# Designing a minibinder for a Mesorhizobium metal-sensing repressor

The target is a metal-sensing transcriptional repressor from an unclassified Mesorhizobium.

Target sequence: MELSNNHRPFAEKGLIADLHATALKISQMTSRCMAEGELSEDALCVVSKLGQRANYAIEAIREAHQRD

Starting binder: SEEELEELAEAEEEAKEEGEELAEEAIEAKENGESMSEVLEEYREYLKEKQSQMSTAAWLIFQIFVHQKLLSKLVESGKLPVSSSQTFADALN

A model of the two together, with the target as the first chain:
């Protein structure tokens, strides 16, 4: 089986990297907001988009695990 | 595995609960004239200890949701003002 990766889904590596970037971004934004005592409108928009990306990545990981 | 799927679900649920608790601590700190940043720093040291107890995916999910819930609750409570609009607070909830 030439292309099989021993039941490890290759797509999962890309999703983990995406989750890592998302976690780093929201953590940095949270630190900045707390230090400044306020949140800009642009930052709020980014937080919402980061949550949506995390939800898509989580669902993709759950679907990949269900196939195994 | 089934155990891995359960870990992801538990991480998401636990993160939401801890995010609400962290927000309550941060709100109390602000009301007492204390630093919300110090509350967050103390919590993040706990997160580092938690990292060794979870898979990488579960830990990342936990971090994302705890911070998102924290920010959502702080905006909702008025302790973290939004610089030009309050509409976004509704979107976070």
């Amino acid at each position: 089986m030439e292309l099989s990766n021993n039941h490890r889904p290759f797509a999962e590596k890309g999703l983990i990297a995406d989750l890592h970037a998302t976690a780093l971004k929201i953590s940095q934004m949270t630190s900045r907001c707390m230090a400044e005592g306020e949140l800009s409108e642009d930052a709020l928009c980014v937080v919402s988009k980061l949550g949506q990306r995390a939800n898509y990545a989580i669902e993709a990981i759950r679907e990949a695990h269900q196939r195994d | 595995s089934e155990e891995e799927l359960e870990e992801l679900a538990e991480a998401e649920e636990e993160a939401k609960e801890e995010g609400e608790e962290l927000a309550e601590e941060a709100i109390e700190a602000k009301e007492n004239g204390e630093s919300m940043s110090e509350v967050l720093e103390e919590y993040r040291e706990y997160l580092k200890e938690k990292q060794s107890q979870m898979s990488t995916a579960a830990w990342l999910i936990f971090q994302i949701f705890v911070h998102q819930k924290l920010l959502s609750k702080l905006v909702e409570s008025g302790k973290l003002p939004v610089s030009s609009s309050q509409t976004f607070a509704d979107a976070l909830n």

Every structure and outcome here is a computer prediction, with nothing measured in a laboratory.

1. What do L8K, S37A and F88L do to the starting binder? They are predicted to diminish binding, so the start remains the current lead. In binder helix 4, Phe88 rests against target Leu44, which the smaller leucine fails to hold. Lys8 gives up a faint contact with target Ile61. Either hydrophobic loss could contribute.

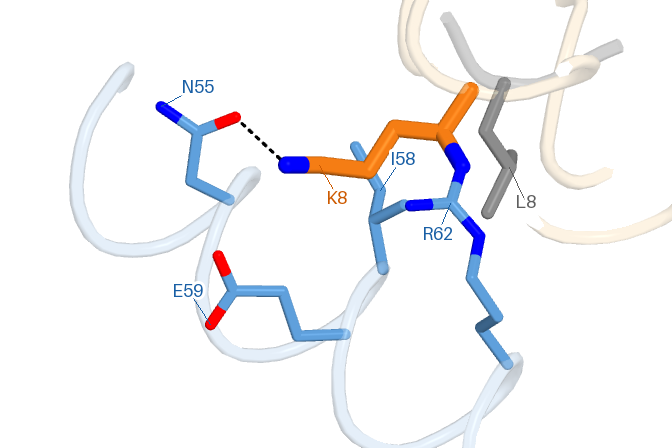
L8K near target Ile58 and Arg62, with the old binder overlaid on the new pose, the old side chain gray, the new orange and target residues blue. Dashes in these pictures mark polar contacts in a single prediction; only those that persist from model to model count as bonds in the text.

2. How does the binder fare with I64M, L70I and L80R? Predicted binding falls sharply. In the current lead, Ile64 meets target Thr22, Ala23 and Ala54, Leu70 meets target Met34, and Leu80 covers target Cys33 and Gly37 through Leu39. The variant cannot be placed reliably, so its contacts offer no explanation.

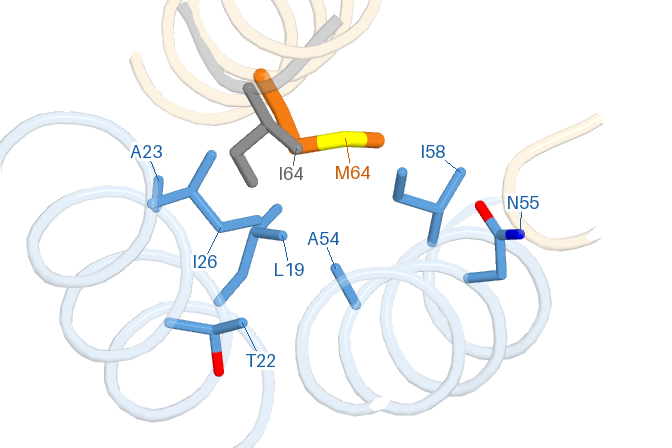
I64M among target Thr22, Ala23 and Ala54.

3. What follows from R44K, A57I and F65L? This design is predicted to boost binding and becomes the current lead. In binder helix 3, Ile57 presses against target Ile16, which alanine only grazed, and position 65 shifts from target Ile58 to Ala54. Lys44 keeps a hydrogen bond to target Ser31 but loses those to Ser27. Added hydrophobic packing may outweigh that loss, though no substitution is tested alone.

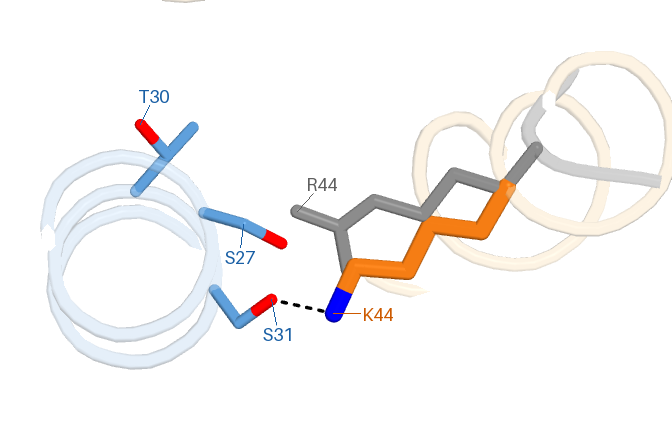
R44K beside target Ser27, Thr30 and Ser31.

4. What happens with A26M and L80I? The pair is predicted to boost binding, and both are carried forward. Methionine reaches from binder helix 1 to target Met34, plausibly burying more nonpolar surface than alanine could. In the binder's loop, Ile80 retains target Cys33, Gly37 and Glu38 but releases Leu39, while binder Leu71 picks up Cys33.

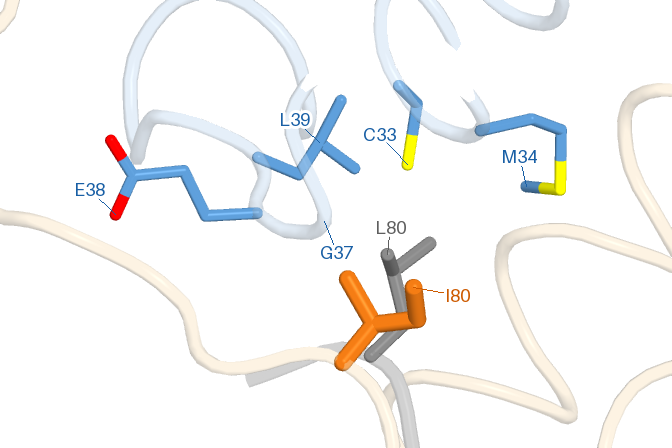
L80I near target Cys33, Gly37 and Glu38.

5. Where do I61L, I80L and N93Q take the design? They are expected to diminish binding greatly. Binder Ile61, in helix 3, bridges target Leu19 and Ile58, whereas leucine reaches only Ile58, suggesting that branching matters. Leu80 regains target Leu39, but binder Leu71 loses Cys33. Position 93 makes no lasting contact either way.

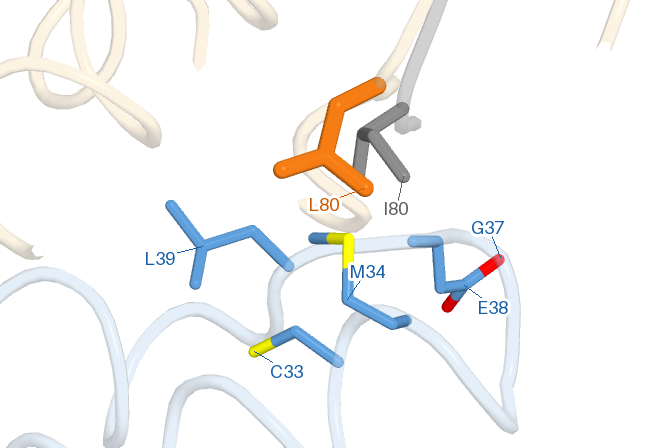
I80L beside target Met34, Glu38 and Leu39.

6. What is the effect of S37D, H67T and S84A? A large drop in binding is predicted. Binder His67 lies across target Ile26, Ser27 and Thr30, while both serines make only marginal contact. Threonine may be too short to replace the ring, but no dependable model of the complex is available to check this.

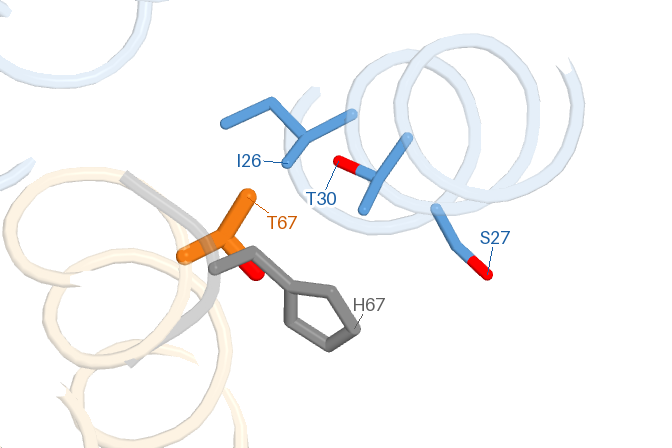
H67T facing target Ile26, Ser27 and Thr30.

7. How do L40N, K44E and L60V compare with the current lead? They are predicted to diminish binding severely. In binder helix 2, Asn40 trades leucine's packing against target Thr30 and Ser31 for a hydrogen bond to Ser31, and Glu44 bonds to target Ser27 instead of Ser31. Val60 still meets target Leu19 and His20. A polar bond may be poor compensation for lost hydrophobic cover.

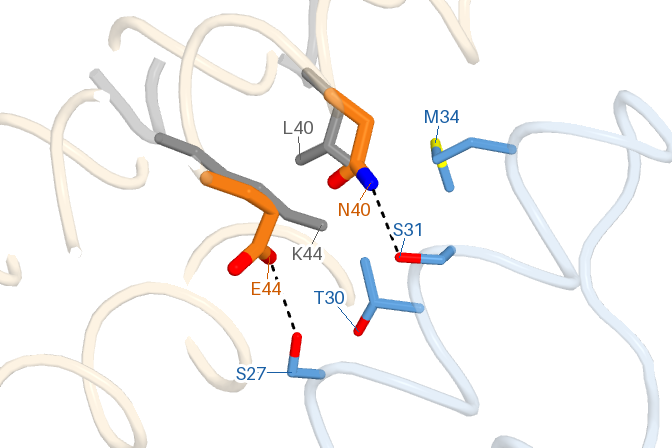
L40N and K44E opposite target Ser27, Thr30, Ser31 and Met34.

8. What comes of W59M and P81I? Together they diminish predicted binding. In the binder's strand, Ile81 loses proline's packing against target Glu38 but adds a backbone hydrogen bond to Gly37 alongside that to Leu39. Position 59 has no stable target contact, so any effect there is probably indirect. Elsewhere, binder Leu40 and Ile64 lose target Met34 and Leu19, respectively.

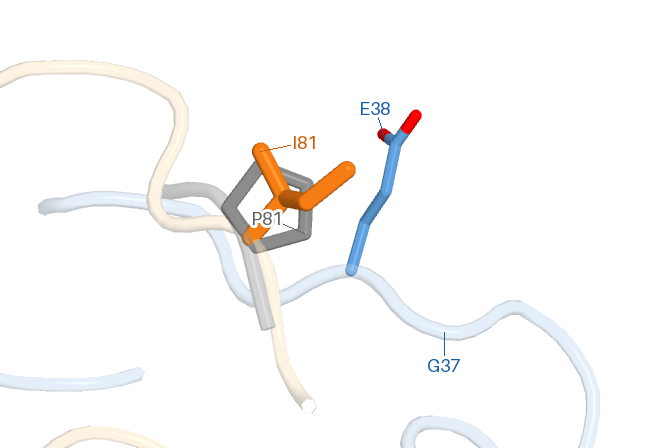
P81I alongside target Gly37 and Glu38.

9. What if P81I comes with Q63T and K79D? This combination is predicted to boost binding and takes over as the current lead. Ile81 again bonds to target Gly37, as it can offer the backbone NH that proline lacks. Thr63 in helix 3 settles against target Ala23, which glutamine only skimmed, and Asp79 brushes Gly37. Since P81I also appears in design 8, its companions seem to decide the difference.

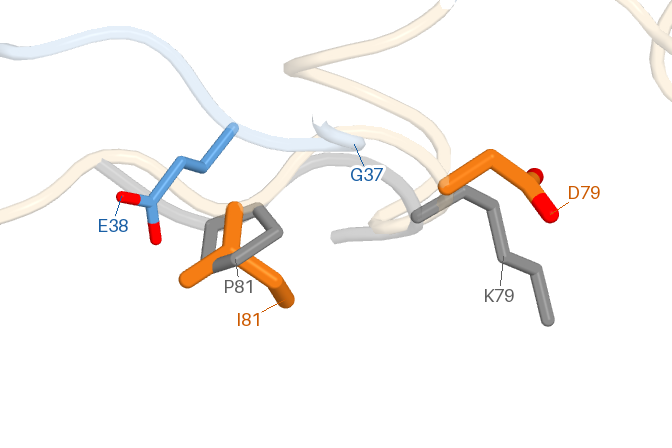
P81I and K79D near target Gly37 and Glu38.

10. How does the design respond to I57L, I64G and S85M? Computed binding drops steeply, and the binder's placement becomes uncertain. The current lead's Ile64 nestles among target Leu19, Thr22, Ala23 and Ala54. Glycine would empty that space and could loosen helix 3, although reshaping Ile57, which meets target Ile16, may also count.

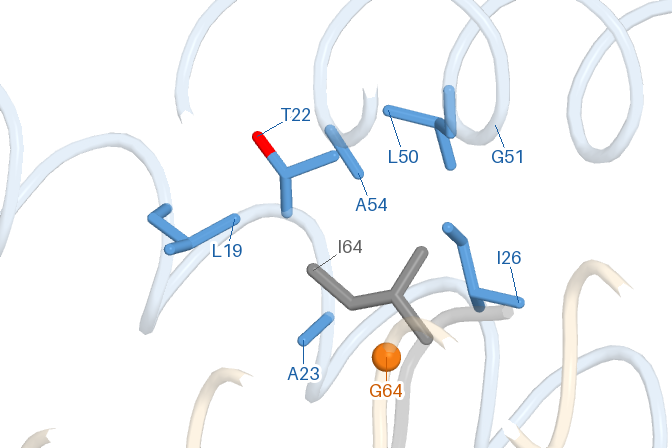
I64G amid target Leu19, Thr22, Ala23 and Ala54.

11. What do L40A, L60R and H67Y bring? They are predicted to diminish binding substantially. Ala40 keeps target Met34 but no longer reaches Thr30 or Ser31. Arg60 adds hydrogen bonds to target His20 and the Ile16 backbone, and Tyr67 keeps histidine's partners. Lost packing, or a charge beside hydrophobic target Leu19, may cost more than the new bonds return.

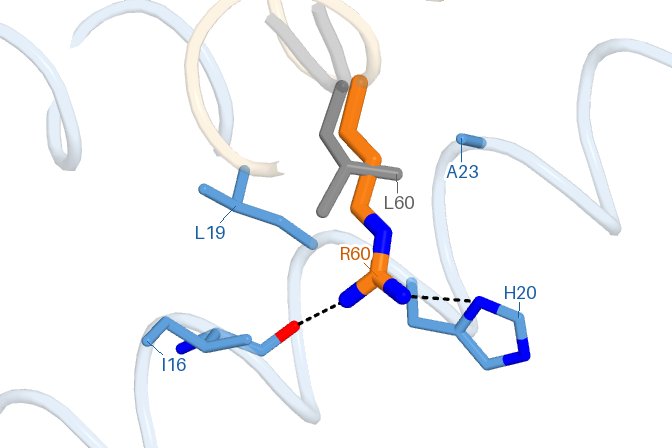
L60R against target Ile16, Leu19, His20 and Ala23.

12. What results from I80V and S85T? Predicted binding is essentially unchanged, and the current lead stays. The smaller Val80 holds target Cys33 and Glu38 while releasing Met34 and Gly37, so the released contacts appear dispensable. Loop position 85 remains at the fringe, near target Asp42.

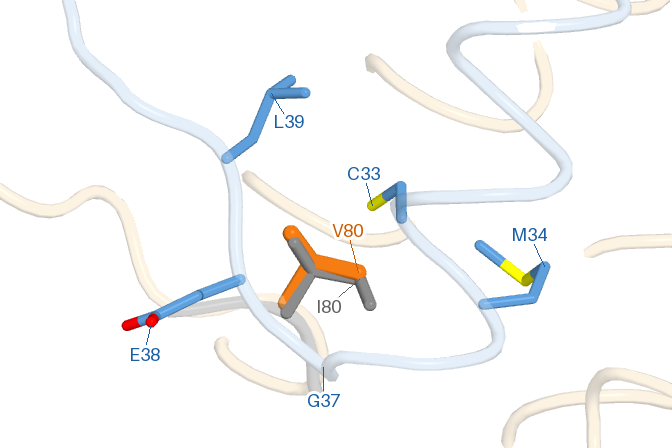
I80V near target Cys33, Met34 and Glu38.

13. How do K44S, I81R and S85M play out? They leave expected binding about level and are not kept. Ser44 loses the hydrogen bond to target Ser31, though binder Ser84 gains one to Glu41. Arg81 preserves the bonds to target Gly37 and Leu39, consistent with a pairing made through the backbone.

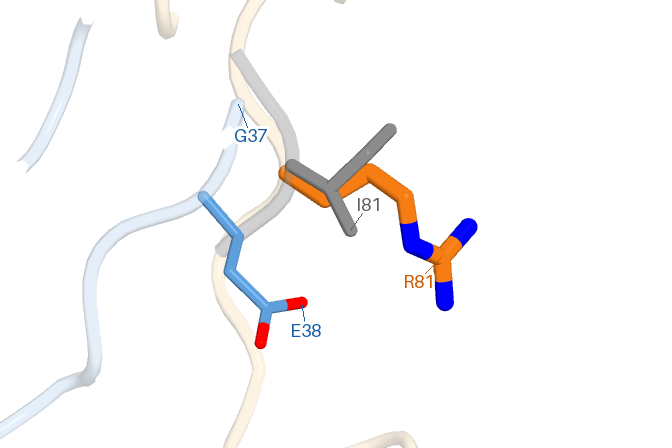
I81R alongside target Gly37 and Glu38.

14. What about I57V, L60I and L70I, all in helix 3? These substitutions are predicted to diminish binding sharply. Val57 keeps target Ile16 but loses target Glu12 and Ile61, and position 70 loses a light touch on target Thr30. Ile60 retains its partners, yet binder Ile61 and Ile64 both come away from target Leu19. Small changes in shape may unseat the helix.

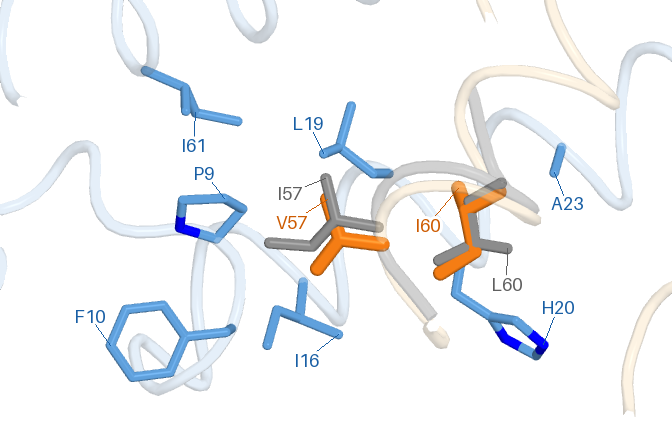
I57V and L60I near target Ile16, Leu19 and His20.

15. Where do S37D, L71I and I81L leave the binder? Modelled binding holds roughly steady, so the current lead stands. Asp37 keeps the bond to the target's Ala35 backbone and adds packing against Met34 and Ala35. Ile71 loses target Cys33 but retains Thr30 and Val47, and Leu81 maintains the strand pairing. This tolerance suggests that S37D was not the main problem in design 6.

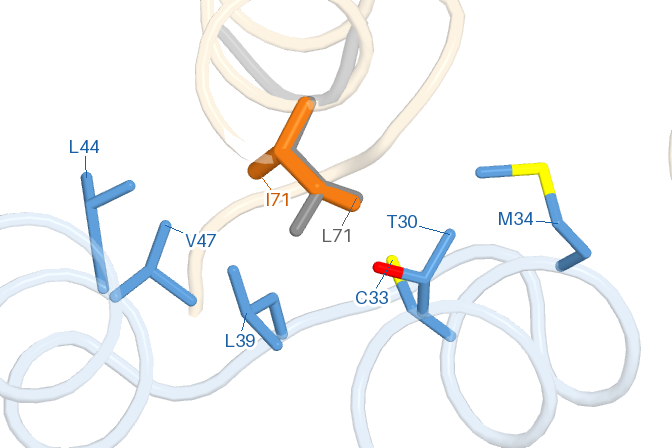
L71I among target Thr30, Cys33 and Val47.

16. What do I61V and L65V do? They are expected to diminish binding greatly. Binder Val61 touches target Ile58 but no longer Leu19, and Val65 loses target Ala54. Valine is probably too short to bridge the gap at one or both positions.

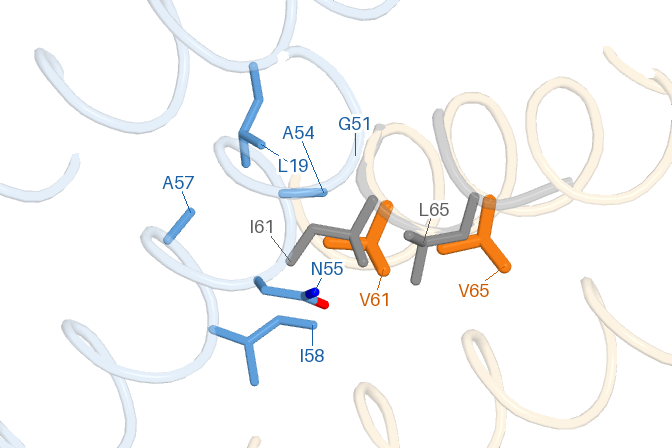
I61V and L65V facing target Leu19, Ala54 and Ile58.

The best overall is design 9, predicted to bind far better than the start. It carries A26M, R44K, A57I, Q63T, F65L, K79D, L80I and P81I.

Final binder: SEEELEELAEAEEEAKEEGEELAEEMIEAKENGESMSEVLEEYKEYLKEKQSQMSTIAWLIFTILVHQKLLSKLVESGDIIVSSSQTFADALN

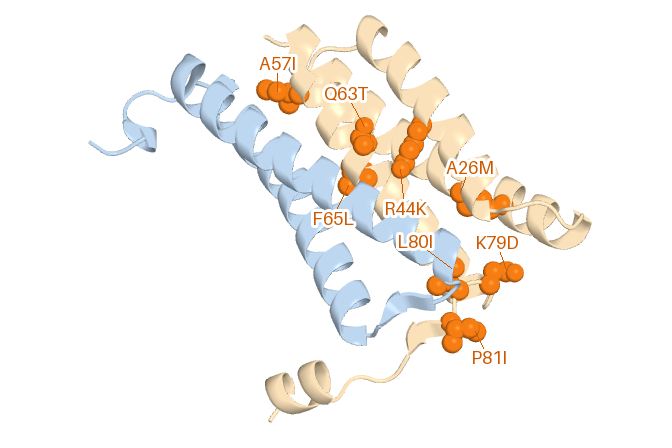
The final complex, with the target pale blue, the binder pale orange and side chains that differ from the start as orange spheres.

The predictions favor a closely fitted, mostly hydrophobic face on binder helix 3, though each preference is inferred from grouped substitutions. That face has isoleucine at 57, 61 and 64 and leucine at 60 and 65, covering target Ile16, Leu19, Ala23, Ala54 and Ile58. Binder His67 and a leucine or isoleucine at 71 extend it toward target Thr30 and Val47, while binder Met26 and Leu40 supply nonpolar cover for target Met34.

They also favor backbone pairing from binder positions 81 and 83 to the target strand around Leu39, with isoleucine or valine at 80. The side chains at binder positions 37, 44, 81 and 85 appear to allow some variety. The models argue against shortening or rebranching the side chains at 57, 60, 61 and 64, placing a small or polar residue at 40, and giving up hydrophobic packing for extra hydrogen bonds.